Antibody Fv designs against LYR motif-containing protein 9

Target, LYR motif-containing protein 9: MAPLPGAELVQRPLQLYRYLLCCCRQLPTQGIQEHYKHAVRQSFRVHADEDNPERIQQIIKRAIEDADWVMNKYRKQH

Starting Fv, with VH and VL each numbered sequentially: VH: EVQLQQSGPELVKPGASVKISCKASGYDFEDYRFNWVKQSHGKNLEWIGLILPLVDLIRYNQKFKGKATLTVDKSSRTAYMELLSLTSEDSAVYYCARKDIDGTGLAVWGAGTTVTVSS VL: DIQMTQTTSSLSASLGDRVTISCRASQDIKKLLHWYQQKPDGTVNLLIFYATKLQSGVPSRFSGSGSGTDYSLTISNLEQEDIATYFCQQVYNKPTTFGGGTKLEIK

Computed backbone of the complex, before any changes:
Amino acid sequence: MAPLPGAELVQRPLQLYRYLLCCCRQLPTQGIQEHYKHAVRQSFRVHADEDNPERIQQIIKRAIEDADWVMNKYRKQH
Amino acid sequence: EVQLQQSGPELVKPGASVKISCKASGYDFEDYRFNWVKQSHGKNLEWIGLILPLVDLIRYNQKFKGKATLTVDKSSRTAYMELLSLTSEDSAVYYCARKDIDGTGLAVWGAGTTVTVSS
Amino acid sequence: DIQMTQTTSSLSASLGDRVTISCRASQDIKKLLHWYQQKPDGTVNLLIFYATKLQSGVPSRFSGSGSGTDYSLTISNLEQEDIATYFCQQVYNKPTTFGGGTKLEIK
Repeated sequence: MAPLPGAELVQRPLQLYRYLLCCCRQLPTQGIQEHYKHAVRQSFRVHADEDNPERIQQIIKRAIEDADWVMNKYRKQH
Repeated sequence: EVQLQQSGPELVKPGASVKISCKASGYDFEDYRFNWVKQSHGKNLEWIGLILPLVDLIRYNQKFKGKATLTVDKSSRTAYMELLSLTSEDSAVYYCARKDIDGTGLAVWGAGTTVTVSS
Repeated sequence: DIQMTQTTSSLSASLGDRVTISCRASQDIKKLLHWYQQKPDGTVNLLIFYATKLQSGVPSRFSGSGSGTDYSLTISNLEQEDIATYFCQQVYNKPTTFGGGTKLEIK
């Protein structure tokens, strides 16, 4: 289920950002890595000032699920 | 040890601009959300906005759009707020403050910068 | 904008007393409220976050309570160092807003 070890430890927005950047570094080419690093940055800009802890957890859960989906996509190709 | 050092007091004329600095110590400058807060008459606190250097995010209280401009210089680890077209209503103490790494509240505050606008 | 009201602007109490400072929001803020202490020298400390949770390093004589629109900060066993002005802050909606403050003095 988790794209990398330590997903269960992600509880704060900055932890999520760094975790997702680590996930990006596992993608197969530099071009794909840079594409998803940009996407992670833009998503973080949208949510980075959220103060509601329930909404923060929903954002984290969805982001980790999306990262798992992306990484499985590229495992099948590489 | 002091983590947010703000620039000293400013005495300025109406119509002028002023730029206040907030220098952060430590290795994690880019990871903090730097907030600016105005305190009028030693009591009333108003949130001006925030800047997050990590992703170049800036948010303003609508009340302060056109009055305040937030910037950072990552190499000097310094956040700035510029106040434009000063009037006597801008006379206040201005604080920079950052959220803790846990991201719950404004856990670290600067000592404040007094701005006095007089003719 | 959400208005935060601290109706008591100034409060006097004796050392050892239990005091309660109130804060009211203009709408339900779902416990998304913080409490700050501003010392006479201007130093600001975060005391309580999310209405009830004690910030690390803050004495346990500070506690927070409330829900909906009504919130309170309680200081038990009042000490000399507790001379300060206390502010609530809502973080439910942007812009985040503060109460007008309650100045606590020791008799």

All structures and binding effects described here came from computation, and none was measured.

Binding by the VH D102G mutant was predicted to resemble that of its parent, the starting Fv. In CDR-H3, Asp102 had only grazed target Arg12, and the glycine hydrogen-bonded to that residue through its own backbone. The acidic side chain appeared to contribute little at this stage. The parent was kept.

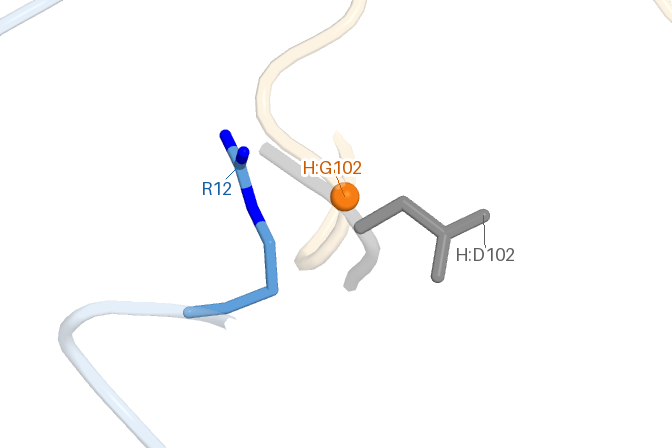
VH D102G beside target Arg12, with the old side chain in gray, the new one in orange and the target in blue. Throughout, dashed lines are the polar contacts of just the one model drawn; a bond that most other predictions lack is treated as absent in the text.

Predicted affinity for the target improved after VH F34Y. Neither phenylalanine nor tyrosine at this CDR-H1 position made steady contact with the target, so the contacts did not explain the gain. An indirect effect on how the loop was supported is possible. This mutant became the parent.

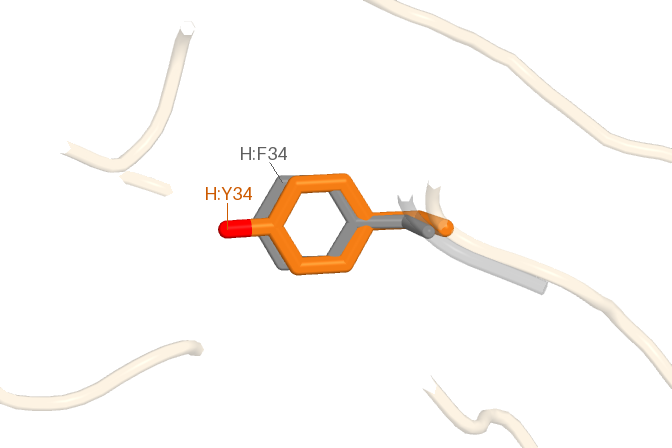
VH F34Y, with no target residue close enough to be drawn.

VH L57K gave weaker predicted binding than the parent. Leu57, in CDR-H2, had lightly touched target Arg45 and Ala48. The lysine packed against Arg45, hydrogen-bonded to the backbone of Arg45 and Val46, and formed a salt bridge with Asp49. However, VH Arg59 lost its own bond to the Arg45 backbone, while VH Leu52 and Val55 lost their packing on target Phe44 and Tyr17, respectively. The lysine may have competed with nearby basic residues for the same partners, and it was not retained.

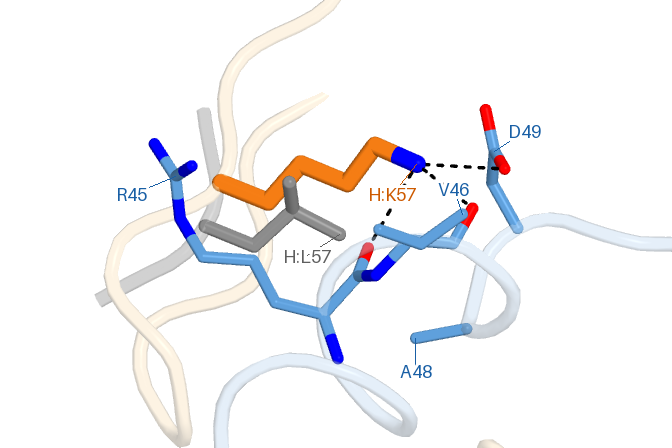
VH L57K with target Arg45, Val46, Ala48 and Asp49.

Modelled binding of the target deteriorated after VH R33Y, VH I101W and VL Y50W were introduced together. Tyr33 kept the arginine's hydrogen bond to the backbone of target Ala48 and added packing there. Trp101 reached target Pro13, Leu14 and Phe44, whereas the isoleucine had only brushed Arg12. VL Trp50 still lay against target Pro53 but lacked the tyrosine's bond to the Asp51 backbone. The added aromatic surface may not have repaid that loss, though no single substitution could be blamed. All three were dropped.

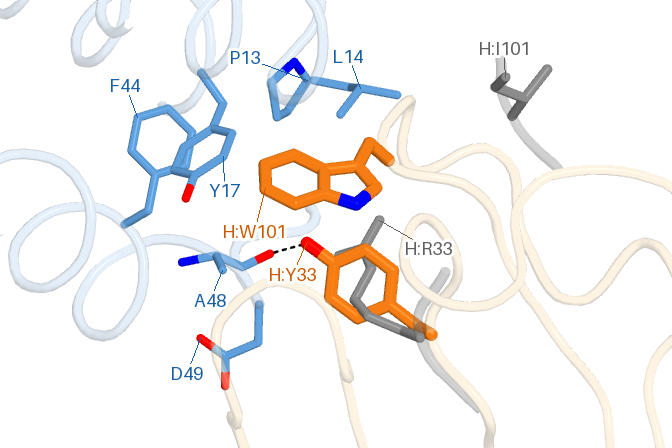
VH I101W and R33Y with target Pro13, Leu14, Tyr17, Phe44, Ala48 and Asp49, the old binder overlaid on the new pose.

Predicted binding by the VH R33Y, V55W, K99Y mutant trailed far behind that of the parent. No reliable pose emerged, so only the old contacts could be read. Arg33 had bonded to the backbone of target Ala48, and Lys99 had formed a salt bridge with Asp51. Val55 had nestled among target Tyr17, Arg41, Phe44 and Arg45, with its backbone bonded to both arginines. Tryptophan may have been too large for that enclosed site, but its effect was not isolated. The parent stayed in place.

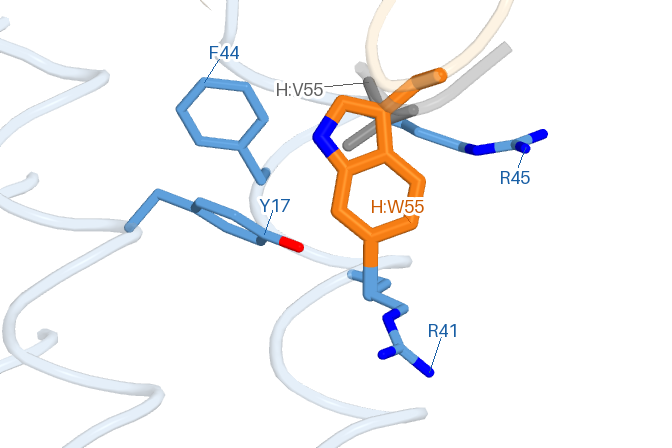
VH V55W with target Tyr17, Arg41, Phe44 and Arg45.

Computed affinity was reduced after VH L50Y, L52F and L54Y, all in CDR-H2. Tyr50 hydrogen-bonded to target Asp49, which the leucine had hardly reached. Phe52 kept the packing on target Phe44, and Tyr54 added Leu14 to the existing Tyr17 contact. Meanwhile VH Val55 lost Tyr17, and VH Arg59 lost its bond to the Arg45 backbone. The larger rings plausibly disturbed a loop that already fitted well, and the set was discarded.

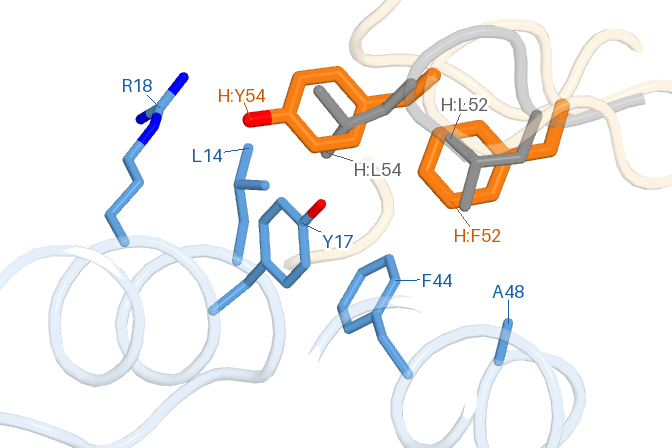
VH L54Y and L52F with target Leu14, Tyr17, Arg18, Phe44 and Ala48.

The combination of VH D31F, VL L32T and VL Y50I was about equivalent to the parent in predicted binding. Phe31 stayed against target Leu14 but gave up the salt bridge to Arg18. VL Thr32 added a hydrogen bond to its packing on target Asn52, while VL Ile50 kept Pro53 and lost the bond to the Asp51 backbone. Elsewhere VH Arg33 gained a salt bridge to Asp51, and VH Val55 lost Tyr17. Gains and losses may have cancelled, and none of the substitutions was carried forward.

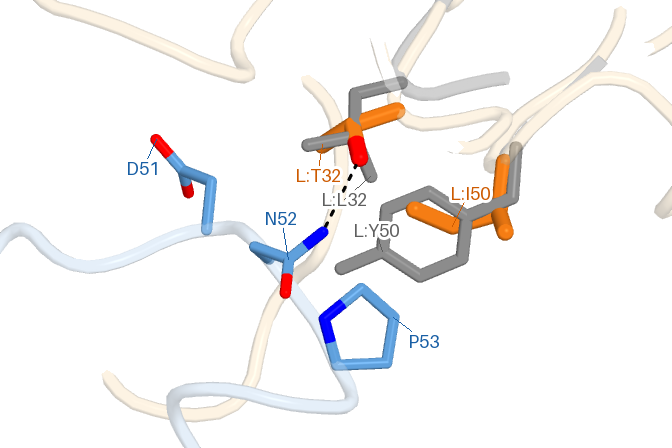
VL L32T and Y50I with target Asp51, Asn52 and Pro53.

Binding of the target was predicted to improve after VH R33F. In CDR-H1, the arginine had hydrogen-bonded to the backbone of target Ala48, and the phenylalanine instead packed against Ala48 and Asp49. VH Leu57 also came to rest on Asp49, and in CDR-H3 VH Ile101 gained target Pro13 while VH Gly103 bonded to the Arg12 backbone. VH Leu52 lost Phe44. A flat nonpolar ring probably suited the small alanine at the helix end better than a flexible charged chain did. This mutant became the parent.

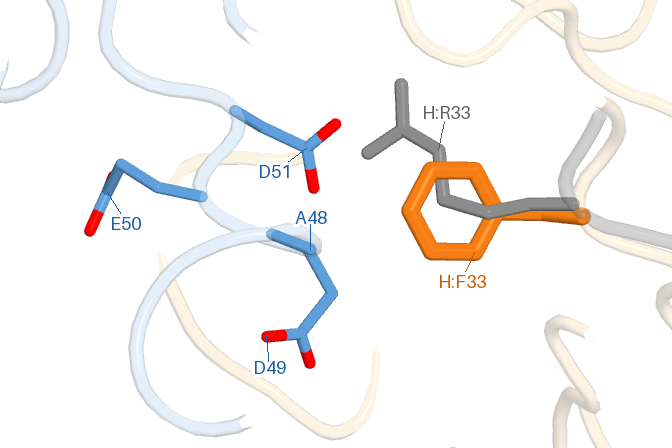
VH R33F with target Ala48, Asp49, Glu50 and Asp51.

Binding by the VH L57K mutant of this new parent was predicted to resemble that of the parent itself. Where leucine had packed on target Asp49, the lysine added a salt bridge, packing on Arg45, and bonds to the backbone of Arg45 and Val46. VH Arg59 lost those same backbone bonds, so the lysine largely took over a neighbor's job. The earlier penalty may have vanished because removing VH Arg33 eased the crowding of positive charge. Leu57 was kept.

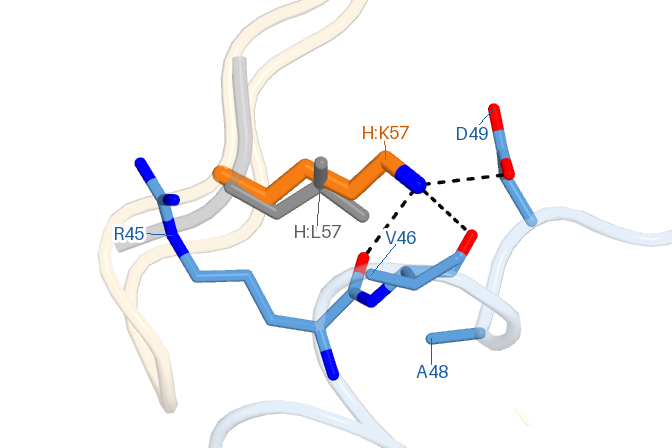
VH L57K with target Arg45, Val46, Ala48 and Asp49.

Modelled affinity was essentially unchanged after VH I101E. The isoleucine had packed against target Pro13, Leu14 and Phe44, and the glutamate held on to Leu14 alone. VH Asp102 lost its contacts with Leu14, while VH Leu52 regained Phe44. That a charged residue was tolerated suggested the nonpolar packing from position 101 was not essential. The parent was retained.

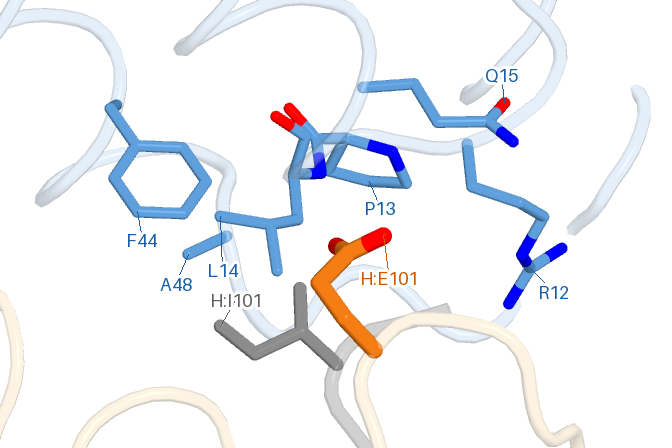
VH I101E with target Arg12, Pro13, Leu14, Gln15, Phe44 and Ala48.

VH L54W was weaker than the parent in predicted binding. The tryptophan preserved the leucine's packing on target Tyr17 and its backbone bond to Arg41, and it also reached Phe44. However, VH Asp31 lost both Leu14 and the Arg18 salt bridge, and VH Val55 lost Tyr17. The bulky indole seemed to gain its contact at its neighbors' expense, which may also have been true of the earlier tyrosine here. It was not retained.

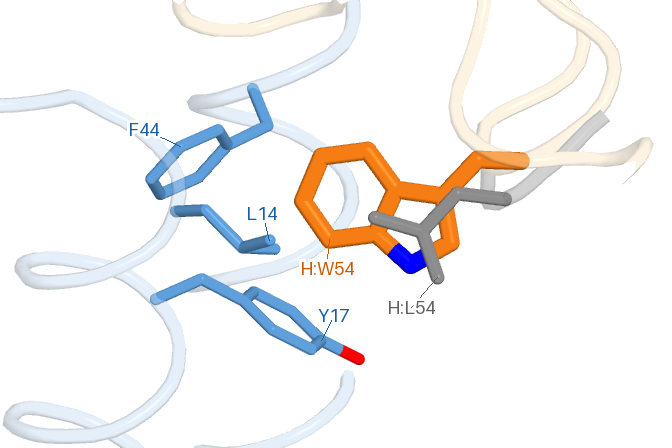
VH L54W with target Leu14, Tyr17 and Phe44.

Computed binding of the target deteriorated after VH F33N, L57E and D102N. Asn33 only skimmed target Asp49, giving up the phenylalanine's packing on Ala48 and Asp49. Glu57 traded packing on Asp49 for a salt bridge with Arg45. Asn102 kept a backbone bond to target Arg12 but lost the packing on Arg12 and Leu14 and the bond to the Leu14 backbone that Asp102 made in this parent. Losing the ring at position 33 was a plausible cause, though it was not tested alone. The set was dropped.

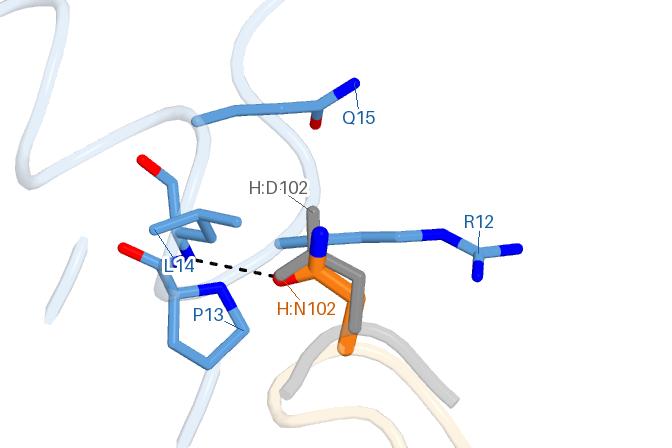
VH D102N with target Arg12, Pro13, Leu14 and Gln15.

Binding by the VH L50R, R59V, D102W mutant was predicted to fall far below that of the parent. Unlike the leucine, Arg50 formed salt bridges with target Asp49 and Asp51. Val59 hardly touched Asp49, forfeiting the arginine's salt bridge there and its bonds to the Arg45 and Val46 backbone. Trp102 left Arg12 and Leu14 and pushed in among target residues including Pro13, Leu16, Phe44, His47, Ile56 and Ile60. This extensive packing may have reflected a strained fit, and the loss of Arg59 could also have been costly. The parent stayed in place.

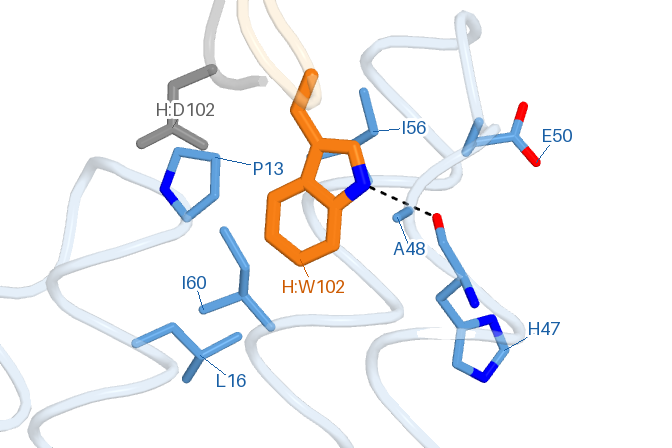
VH D102W with target Pro13, Leu16, His47, Ala48, Glu50, Ile56 and Ile60, the old binder overlaid on the new pose.

Predicted affinity was reduced after VL L32F. In CDR-L1, the phenylalanine kept the leucine's packing on target Asn52 and Pro53 and extended to Glu54. Across the interface, VH Asp31 lost Leu14, VH Val55 lost Tyr17, and VH Lys99 came close to the like charge of target Arg12. The larger side chain may have tilted the Fv slightly, and it was not kept.

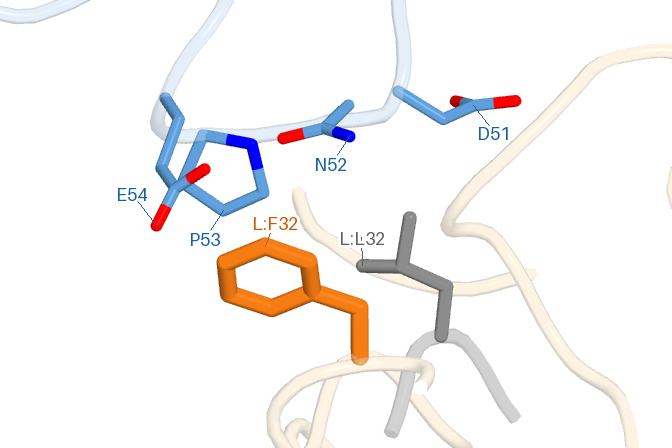
VL L32F with target Asp51, Asn52, Pro53 and Glu54.

VH D31E, VH G103K and VL T96L together gave stronger predicted binding than the parent. Glu31 packed on target Leu14 and paired with Arg18, as the aspartate had. Lys103 made no steady contact and lost the glycine's bond to Arg12, while VL Leu96 just reached target Asp51, which the threonine had not. VH Leu57 gained packing on Arg45, but VH Lys99 lost its salt bridge to Asp51. The longer glutamate might have reached Arg18 more comfortably, but the contacts offered no clear explanation and no substitution could be credited alone. All three passed into the new parent.

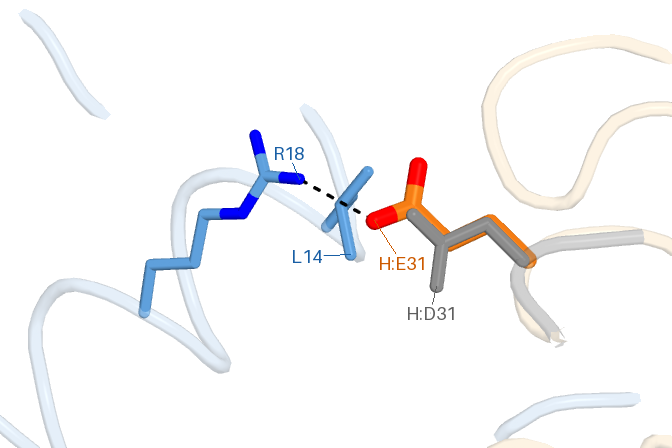
VH D31E with target Leu14 and Arg18.

Modelled binding of the target deteriorated after VL V91H. In CDR-L3, the histidine kept the valine's packing on target Asp51 and added a hydrogen bond, and VL Lys94 gained a salt bridge to the same residue. However, VL Tyr50 lost its bond to the Asp51 backbone, and VH Arg59 lost its bonds to the backbone of Arg45 and Val46. The new polar contacts apparently did not make up for those displaced. Val91 was kept.

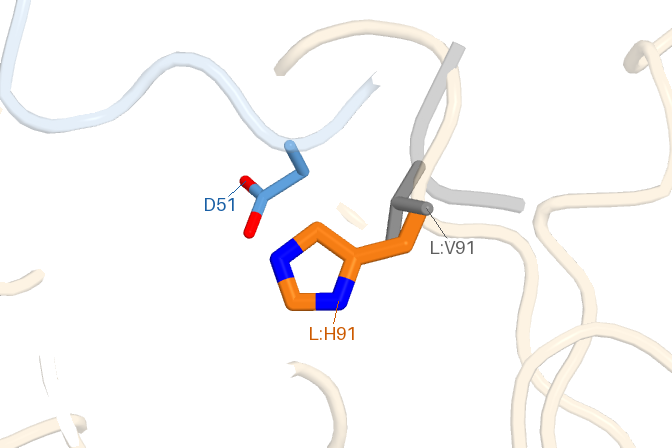
VL V91H with target Asp51.

Predicted binding by the VH A107D mutant resembled that of the parent. Neither residue at this CDR-H3 position touched the target steadily. VH Lys99 and Thr104 gained polar contacts with target Asp51 and VH Leu57 lost its packing on Asp49, with no evident net benefit. The substitution was not carried forward.

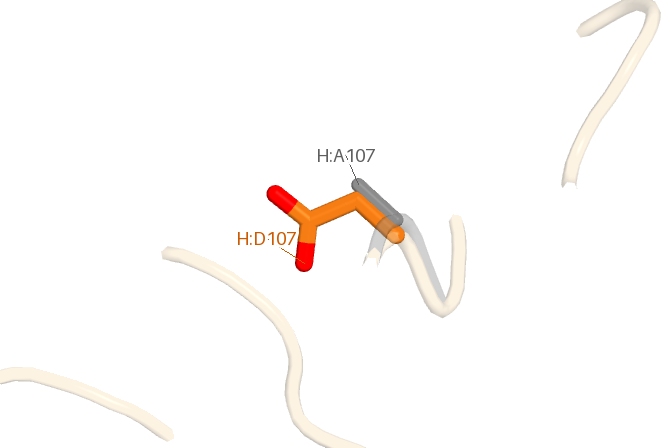
VH A107D, with no target residue close enough to be drawn.

Computed affinity was about unchanged after VH T104P. The threonine had only grazed target Asp51, and the proline made no steady contact. VH Ile101 regained target Pro13, while VH Leu57 lost Asp49. This part of CDR-H3 seemed to tolerate a more rigid residue without profiting from it, and the parent was kept.

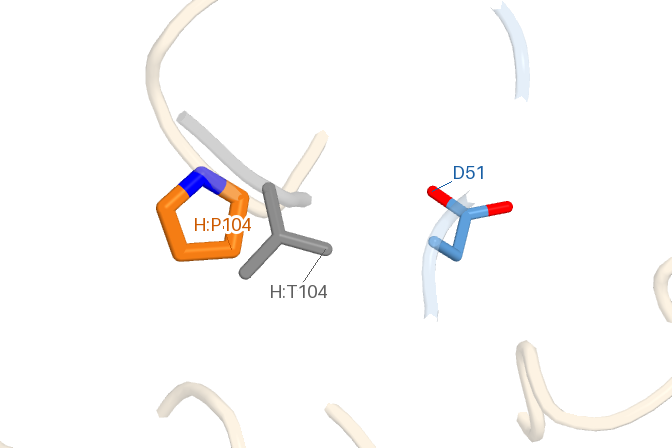
VH T104P with target Asp51.

The best design carried VH D31E, R33F, F34Y and G103K with VL T96L. It was predicted to bind far better than the starting Fv, and its interface was modelled with confidence.

Final Fv: VH: EVQLQQSGPELVKPGASVKISCKASGYDFEEYFYNWVKQSHGKNLEWIGLILPLVDLIRYNQKFKGKATLTVDKSSRTAYMELLSLTSEDSAVYYCARKDIDKTGLAVWGAGTTVTVSS VL: DIQMTQTTSSLSASLGDRVTISCRASQDIKKLLHWYQQKPDGTVNLLIFYATKLQSGVPSRFSGSGSGTDYSLTISNLEQEDIATYFCQQVYNKPLTFGGGTKLEIK

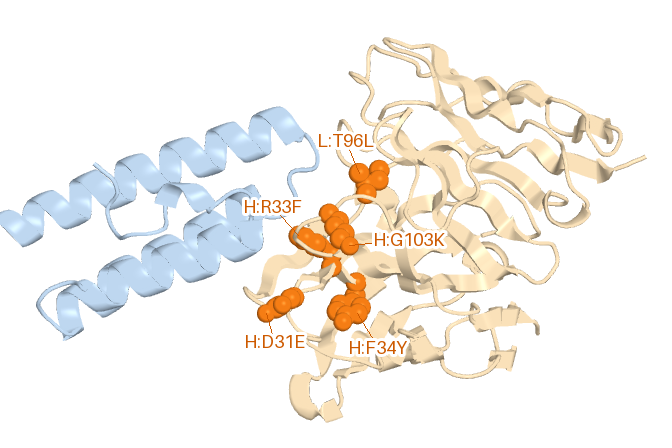
The whole final complex, with the target in pale blue, the binder in pale orange and the side chains that differ from the start as orange spheres.

Overall, the predictions favored a compact CDR-H2 against the helical face formed by target Tyr17, Arg41, Phe44 and Arg45. VH Leu54 and Val55 supplied aliphatic packing and backbone hydrogen bonds, and VH Asp56 paired with Arg41. At target Ala48 and Asp49, the preferred arrangement was phenylalanine at VH 33, leucine at VH 57, and arginine at VH 59 engaging both Asp49 and the nearby backbone. Tyrosine at VH 34 helped without touching the target.

At one edge, an acidic residue at VH 31 complemented target Arg18, while VH Ile101 and Asp102 covered Leu14, although both CDR-H3 positions tolerated some change. At the other, the target's Asp49 to Pro53 stretch was held by VL Lys94, the hydrogen-bonding VL Tyr50, and the modestly sized VL Leu32 and Val91.

The predictions argued against larger rings at VH 54, VL 32 and VL 91 and, on evidence from combined substitutions only, against tryptophan at VH 55 or 102 and removal of VH Arg59. An extra lysine at VH 57 brought no gain. Added contacts were generally not favored when they displaced existing ones, particularly the packing of VH Val55 on target Tyr17 and the bonds from VH Arg59 to the target backbone.